# A minibinder for the cyclin-dependent kinases regulatory subunit of Ascomycota

Target, the cyclin-dependent kinases regulatory subunit: MATTAKNTAALVSSPPSRKNARSVRSLTDAERARLEEFAELIHYSPRYSDDSHEYRHVMLPKQMLKVIPKEYFDGDTGTLKILYEEEWRGLGITQSLGWEHYETHVPEPWILLFRRSK

Starting binder and first template: QSQEELLREAEEIIDEFARRLRAEGGRISSFEFLARNPDFAIRLYKILTEVRDSGVPREERIRLMRKGARYVRRQ

Backbone model:
Amino acid sequence: MATTAKNTAALVSSPPSRKNARSVRSLTDAERARLEEFAELIHYSPRYSDDSHEYRHVMLPKQMLKVIPKEYFDGDTGTLKILYEEEWRGLGITQSLGWEHYETHVPEPWILLFRRSK
Amino acid sequence: QSQEELLREAEEIIDEFARRLRAEGGRISSFEFLARNPDFAIRLYKILTEVRDSGVPREERIRLMRKGARYVRRQ
């Protein structure tokens, strides 16, 4: 694995040490069509907030998980990765601008945690 | 706050989550529990995000995730 953050030579040959910089995995048209059939079954919590952020959690129907691209899952844990906006909108999650998928729900991989700055 | 203290806090809040879900006797899902307890949900995910952002080794983060998943599956 890559050396410490103080070694600039390791940056050329190793992955970033602090942040996994992956590219967006865009859905194919066929994948989008299959996923869109589940859109009305997606369940959205009410919003809740603290002083700095609004929050919401969203639940995907379990059968939808079989259609989601394997690249969207962490192979070690079986939970969803933190998805980019294009990716979670492609799954059929509909919400206004500014929301970000910020955390995986540790107990249940089909629940996504969203937050937005106030 | 040290990584060890953050990991301890994360384990404690996951244990609390499991206890409170178990006290519901399987009558509500974790989704419903979090929706009914927004202050708890915010606290849980702030702690987990702090663990993620603190540079805790991946193996420790996976251990926490598996601990949480095991408790929910026992419902």

The structures and effects on binding described here are a prediction model's plausible estimates, and none has been measured.

(1) The first candidate, F31H/M65Y, is strongly disfavored by the calculation. In the template, F31 of binder helix 2 lies against a broad target patch that includes Y44, H57, M59 and I111, while M65 of helix 4 meets target T77 and V106. The candidate cannot be placed reliably, so the loss cannot be traced to either mutation.

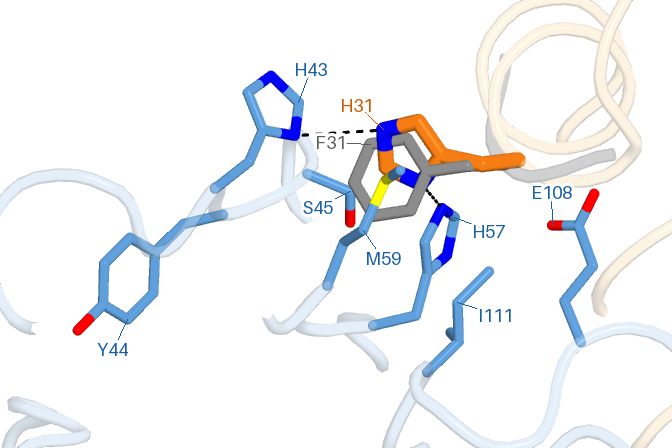
F31H is shown near target H57, M59 and I111, with the old side chain gray, the new one orange and target residues blue. Here and below, any dashes link polar atoms that lie close in one sampled model; the discussion ignores those that don't recur across predictions.

(2) For S29T/F31H/A35M, the predicted effect is large and positive. H31 keeps contact with target M59 and I111 and hydrogen-bonds to H57, while its backbone bonds to E108. Nearby, M35 rests against target S45 and H57, where alanine hardly reached the surface; loop residue T29 only grazes target E108. Histidine is evidently acceptable at 31, perhaps helped by the longer neighbor at 35. All three mutations enter the template.

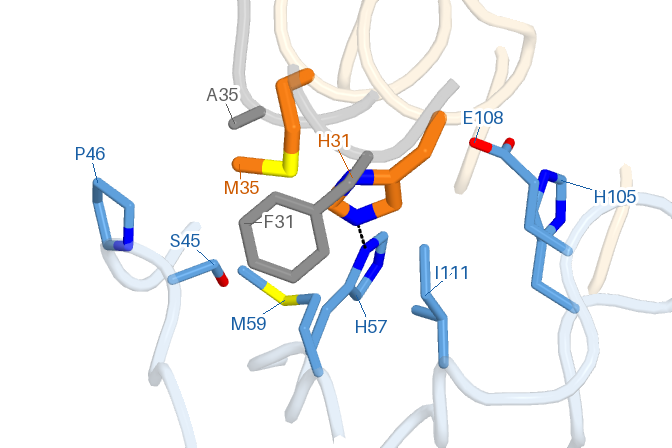
F31H and A35M are shown with target S45, H57, M59, E108 and I111.

(3) H31F/M35E/I42E is heavily disfavored, and no dependable binding mode emerges. Besides undoing the histidine, it puts carboxylates at two nonpolar contacts. One is I42 of helix 3, which lies against target Y48, D50 and Y55. Burying a negative charge beside that aspartate could be costly.

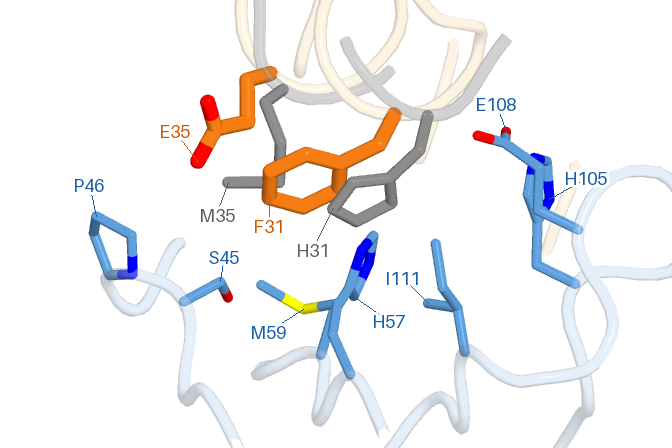
H31F and M35E are laid onto the template's pose, near target S45, H57, M59 and I111.

(4) The predicted effect of L48K/V72A is negative. K48 in helix 3 forms a salt bridge with target E103, which leucine only brushed, and hydrogen-bonds to the T104 backbone. A72 in helix 4 still touches target P107. However, binder F17 and L34 both lose target H105, which may outweigh the new charge pair.

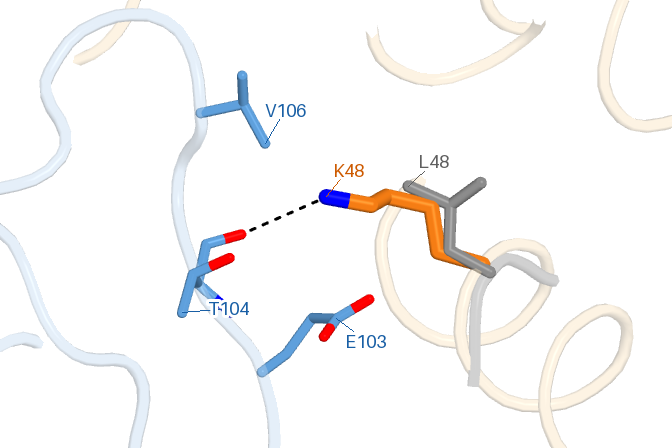
L48K is shown with target E103, T104 and V106.

(5) The calculation strongly disfavors F17Y/L34W/R52Y and finds no convincing complex. F17 of helix 1 and L34 of helix 2 both touch target H105, so enlarging them together may crowd it. Tyrosine at 52 in helix 3 also cannot reproduce arginine's salt bridge to target E103.

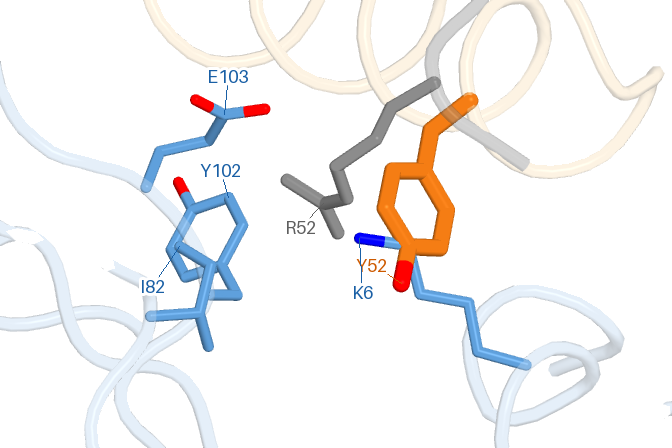
R52Y is laid onto the template's pose, near target I82, Y102 and E103.

(6) With F17L/A41Q/I42R, the predicted effect is sharply negative and the binder's placement is uncertain. A41 and I42 normally sit against target Y48, and longer polar side chains may fit poorly over that ring. The simultaneous loss of the aromatic F17 beside target H105 could also contribute.

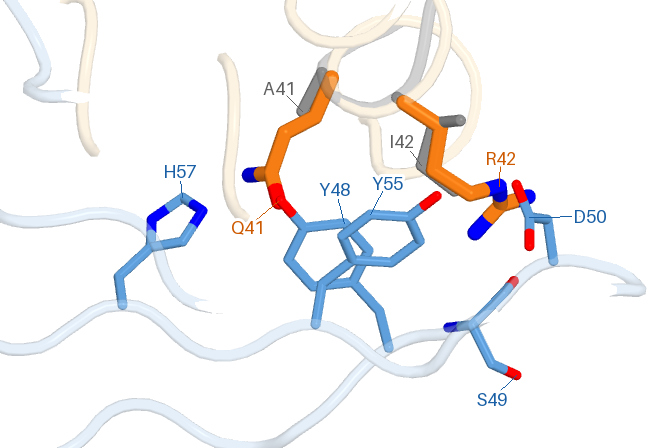
I42R and A41Q are laid onto the template's pose, near target Y48, D50 and Y55.

(7) F17E/T49N/D53V is disfavored. E17 gives up phenylalanine's contact with target H105. In helix 3, N49 trades threonine's hydrogen bond to target E103 for one to the Y102 backbone, while binder R52 loses its own bond to that backbone and S30 loses its bond to target E108. Position 53 makes no lasting contact in either form. The new interactions apparently fail to repay the losses.

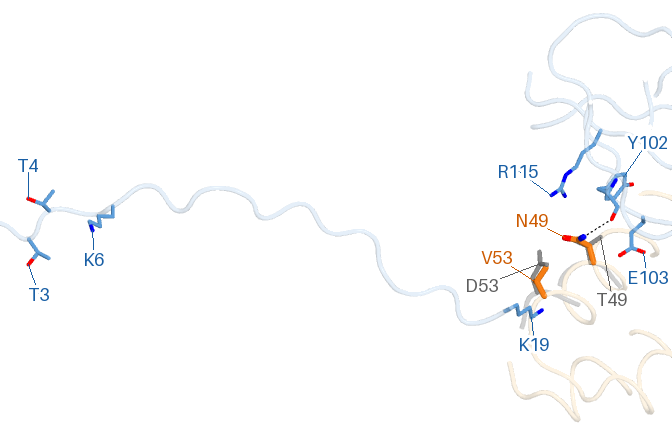
T49N and D53V are shown with target residues including Y102, E103 and R115.

(8) L48K/T49A/G68L is favored by the calculation. K48 again pairs with target E103 and now also lies against V106, while A49 bonds to E103 through its backbone. L68 in helix 4 covers target V106 and P107, nonpolar surface that glycine could not reach. Binder Y45 gains a hydrogen bond to the target V106 backbone. Since L48K also appears in candidate 4, its partners seem to matter. This becomes the template.

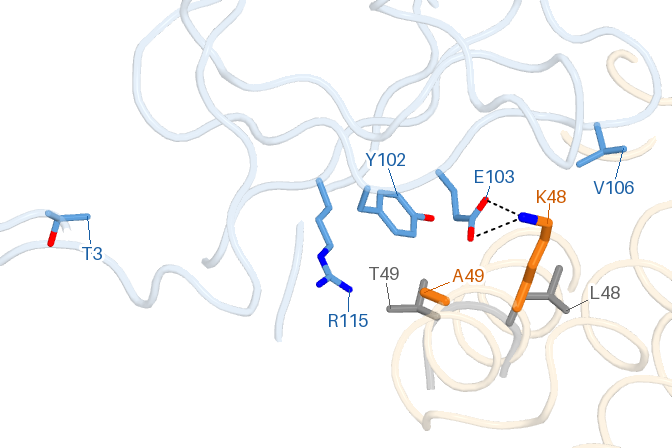
T49A and L48K are shown with target Y102, E103 and V106.

(9) For Q1M/E11D, the predicted effect is positive. Neither the binder's first residue nor position 11 in helix 1 touches the target consistently, before or after, so the contacts do not explain the gain. Both mutations are carried forward.

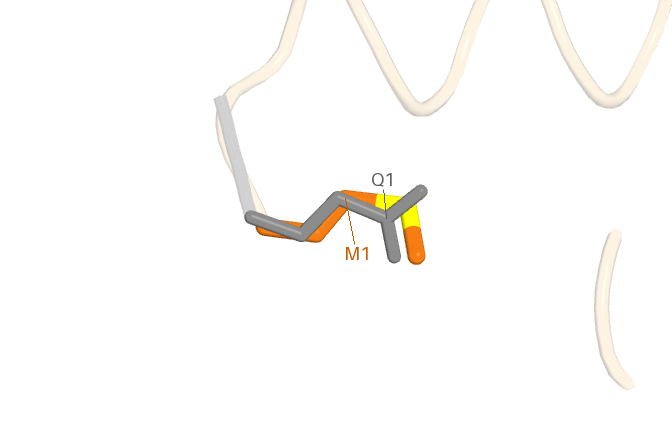
Q1M is shown, with no target residue close enough to be drawn.

(10) The calculation disfavors Y45F/M65Y/R66K. In helix 3, F45 keeps the ring contacts with target Y102, E103, H105 and L113, but has no hydroxyl to bond to H105 and the V106 backbone. Y65 meets the same target residues as methionine, and position 66 stays clear of the target. The missing hydrogen bonds are the most plausible cause.

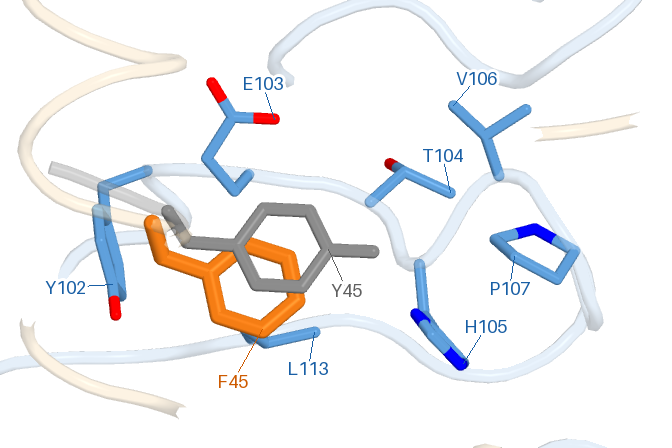
Y45F is shown with target Y102, E103, H105, V106 and L113.

(11) M1Q/H31F/V51A has a large negative predicted effect. F31 still meets target H57, M59 and I111, but loses histidine's hydrogen bond to H57 and its contact with H105. Binder L34 and M35 also part from target H57. This suggests that histidine suits this partly polar site better, although the mutations at 1 and 51, neither in contact with the target, may share responsibility.

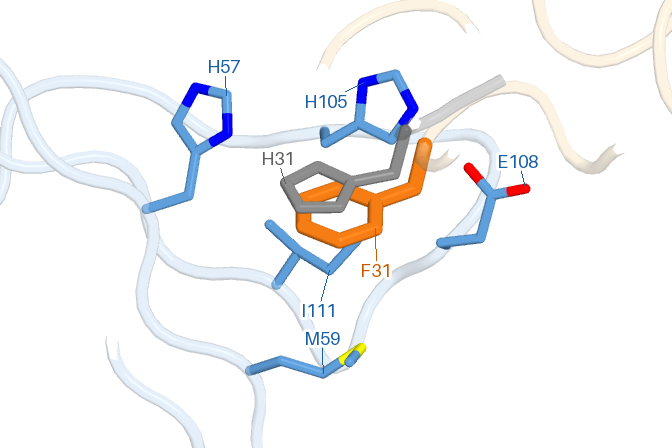
H31F is shown with target H57, M59, H105, E108 and I111.

(12) The predicted effect of D39R/V72A is essentially neutral, and the template is kept. Position 39 in helix 3 engages the target with neither charge, and A72 preserves valine's contact with target P107. A small nonpolar residue appears sufficient at 72 in this setting.

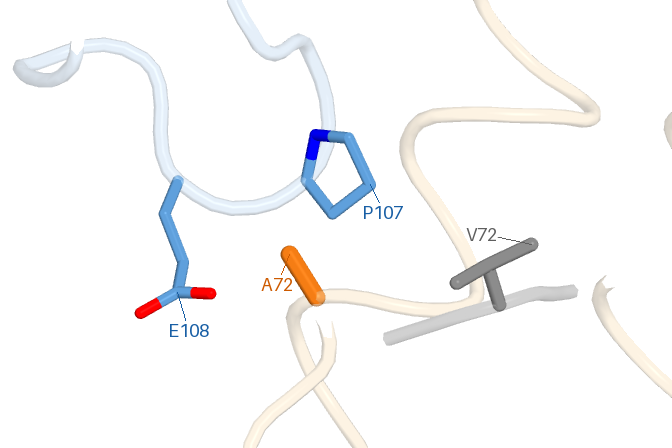
V72A is shown near target P107 and E108, with the old binder laid onto the new pose.

(13) Y45F/R52Q/V72E is strongly disfavored. The binder adopts a different pose, with F45 moving toward target Y48, H57 and I111 and losing tyrosine's hydrogen bonds. Q52 keeps only a hydrogen bond to target E103 in place of the salt bridge, and E72 leaves target P107. Weakening three anchors together probably permits the shift.

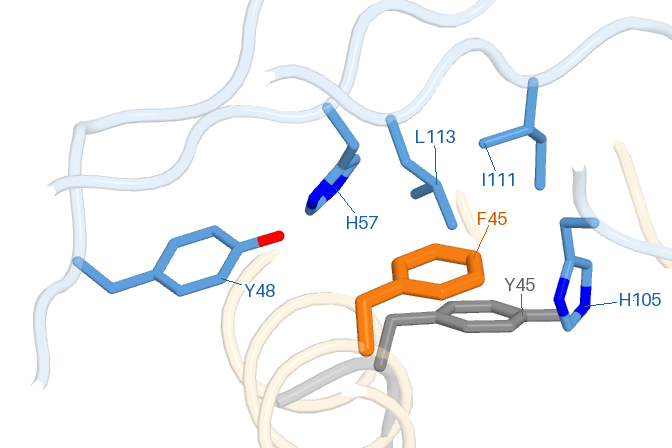
Y45F is shown near target Y48, H57, H105, I111 and L113, with the old binder laid onto the new pose.

(14) For T29H/D53H/L68M, the predicted effect is markedly negative. H29 only skims target E108, as threonine did, and H53 makes no persistent contact. M68 retains target P107 but releases V106, which binder Y45 and K48 also lose. Branched leucine may fit this nonpolar patch better than flexible methionine.

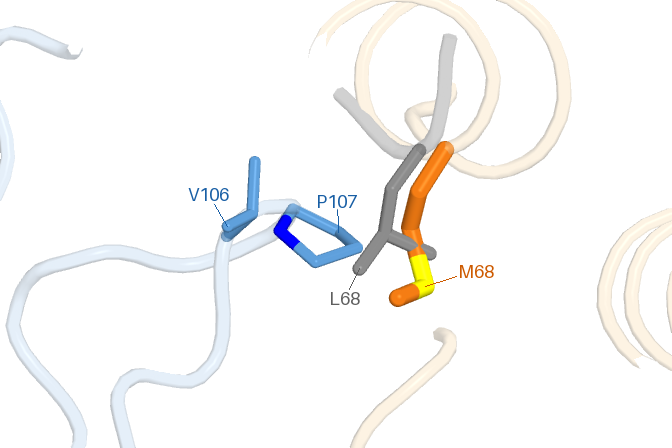
L68M is shown with target V106 and P107.

(15) The calculation weighs heavily against I42L/L68F/R73K. L42 keeps target Y48 and Y55 but loses D50, and binder A41 slips off Y48. F68 still covers target V106 and P107, while K73 in helix 4 forfeits arginine's hydrogen bond to the P107 backbone. Each mutation preserves chemical class, so side-chain shape and reach probably matter here.

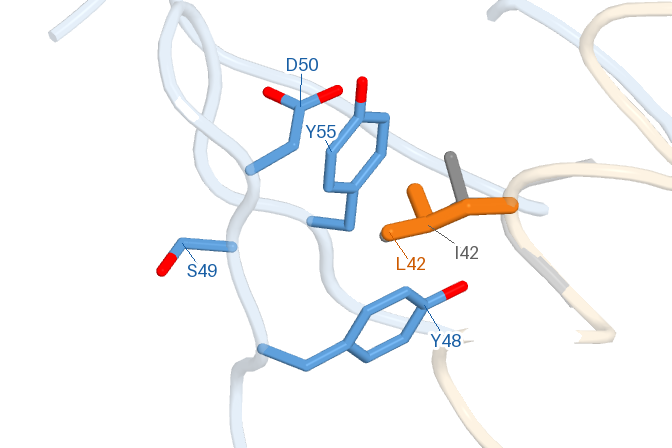
I42L is shown with target Y48, D50 and Y55.

(16) L34D/K46Q is disfavored by a wide margin. D34 hydrogen-bonds to target H105, but binder F17 and H31 lose their contact with that ring. Q46 in helix 3 abandons lysine's salt bridge to target D50. One new polar bond seems poor compensation for a lost charge pair and a thinner cover over the histidine.

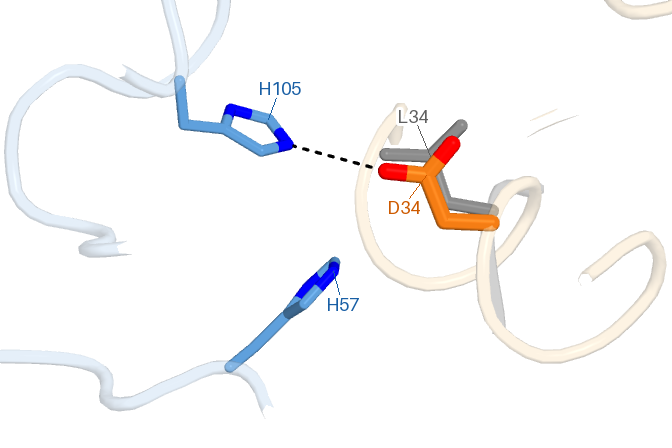
L34D is shown with target H57 and H105.

The best design overall is candidate 9, which carries Q1M/E11D/S29T/F31H/A35M/L48K/T49A/G68L. Its interface is modelled with confidence, and the calculation strongly favors it over the starting binder.

Final sequence: MSQEELLREADEIIDEFARRLRAEGGRITSHEFLMRNPDFAIRLYKIKAEVRDSGVPREERIRLMRKLARYVRRQ

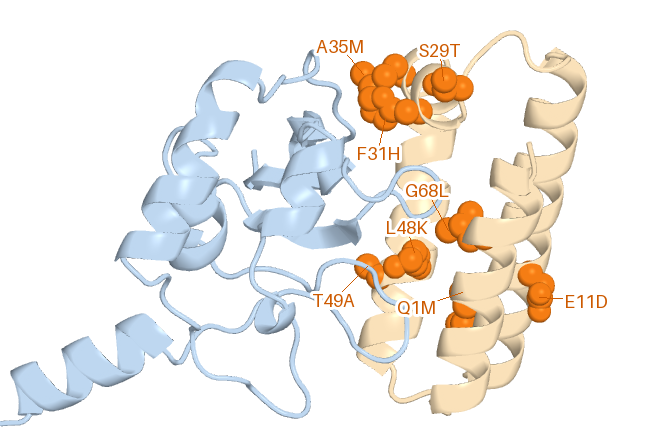
The final complex is shown with the target pale blue, the binder pale orange and the side chains that differ from the start as orange spheres.

Every candidate combines mutations, so preferences at single positions remain inferences. The predictions favor a binder that surrounds target H57 and H105 with aromatic F17, nonpolar L34 and M35, and two rings able to hydrogen-bond, H31 and Y45. They favor compact nonpolar residues, A41 and I42, against target Y48, and leucine at 68 over target V106 and P107, with valine or alanine at 72. Positive charges should face the target's acids: binder K46 opposite D50, K48 and R52 opposite E103, and R58 opposite D76. Arginine at 73 reaches the target P107 backbone. The changes to avoid, by these predictions, are adding charge at the nonpolar contacts 17, 34, 35, 42 and 72, removing the hydroxyl of Y45 or the salt bridges at 46 and 52, and assuming that similar side chains are interchangeable at 42, 68 and 73.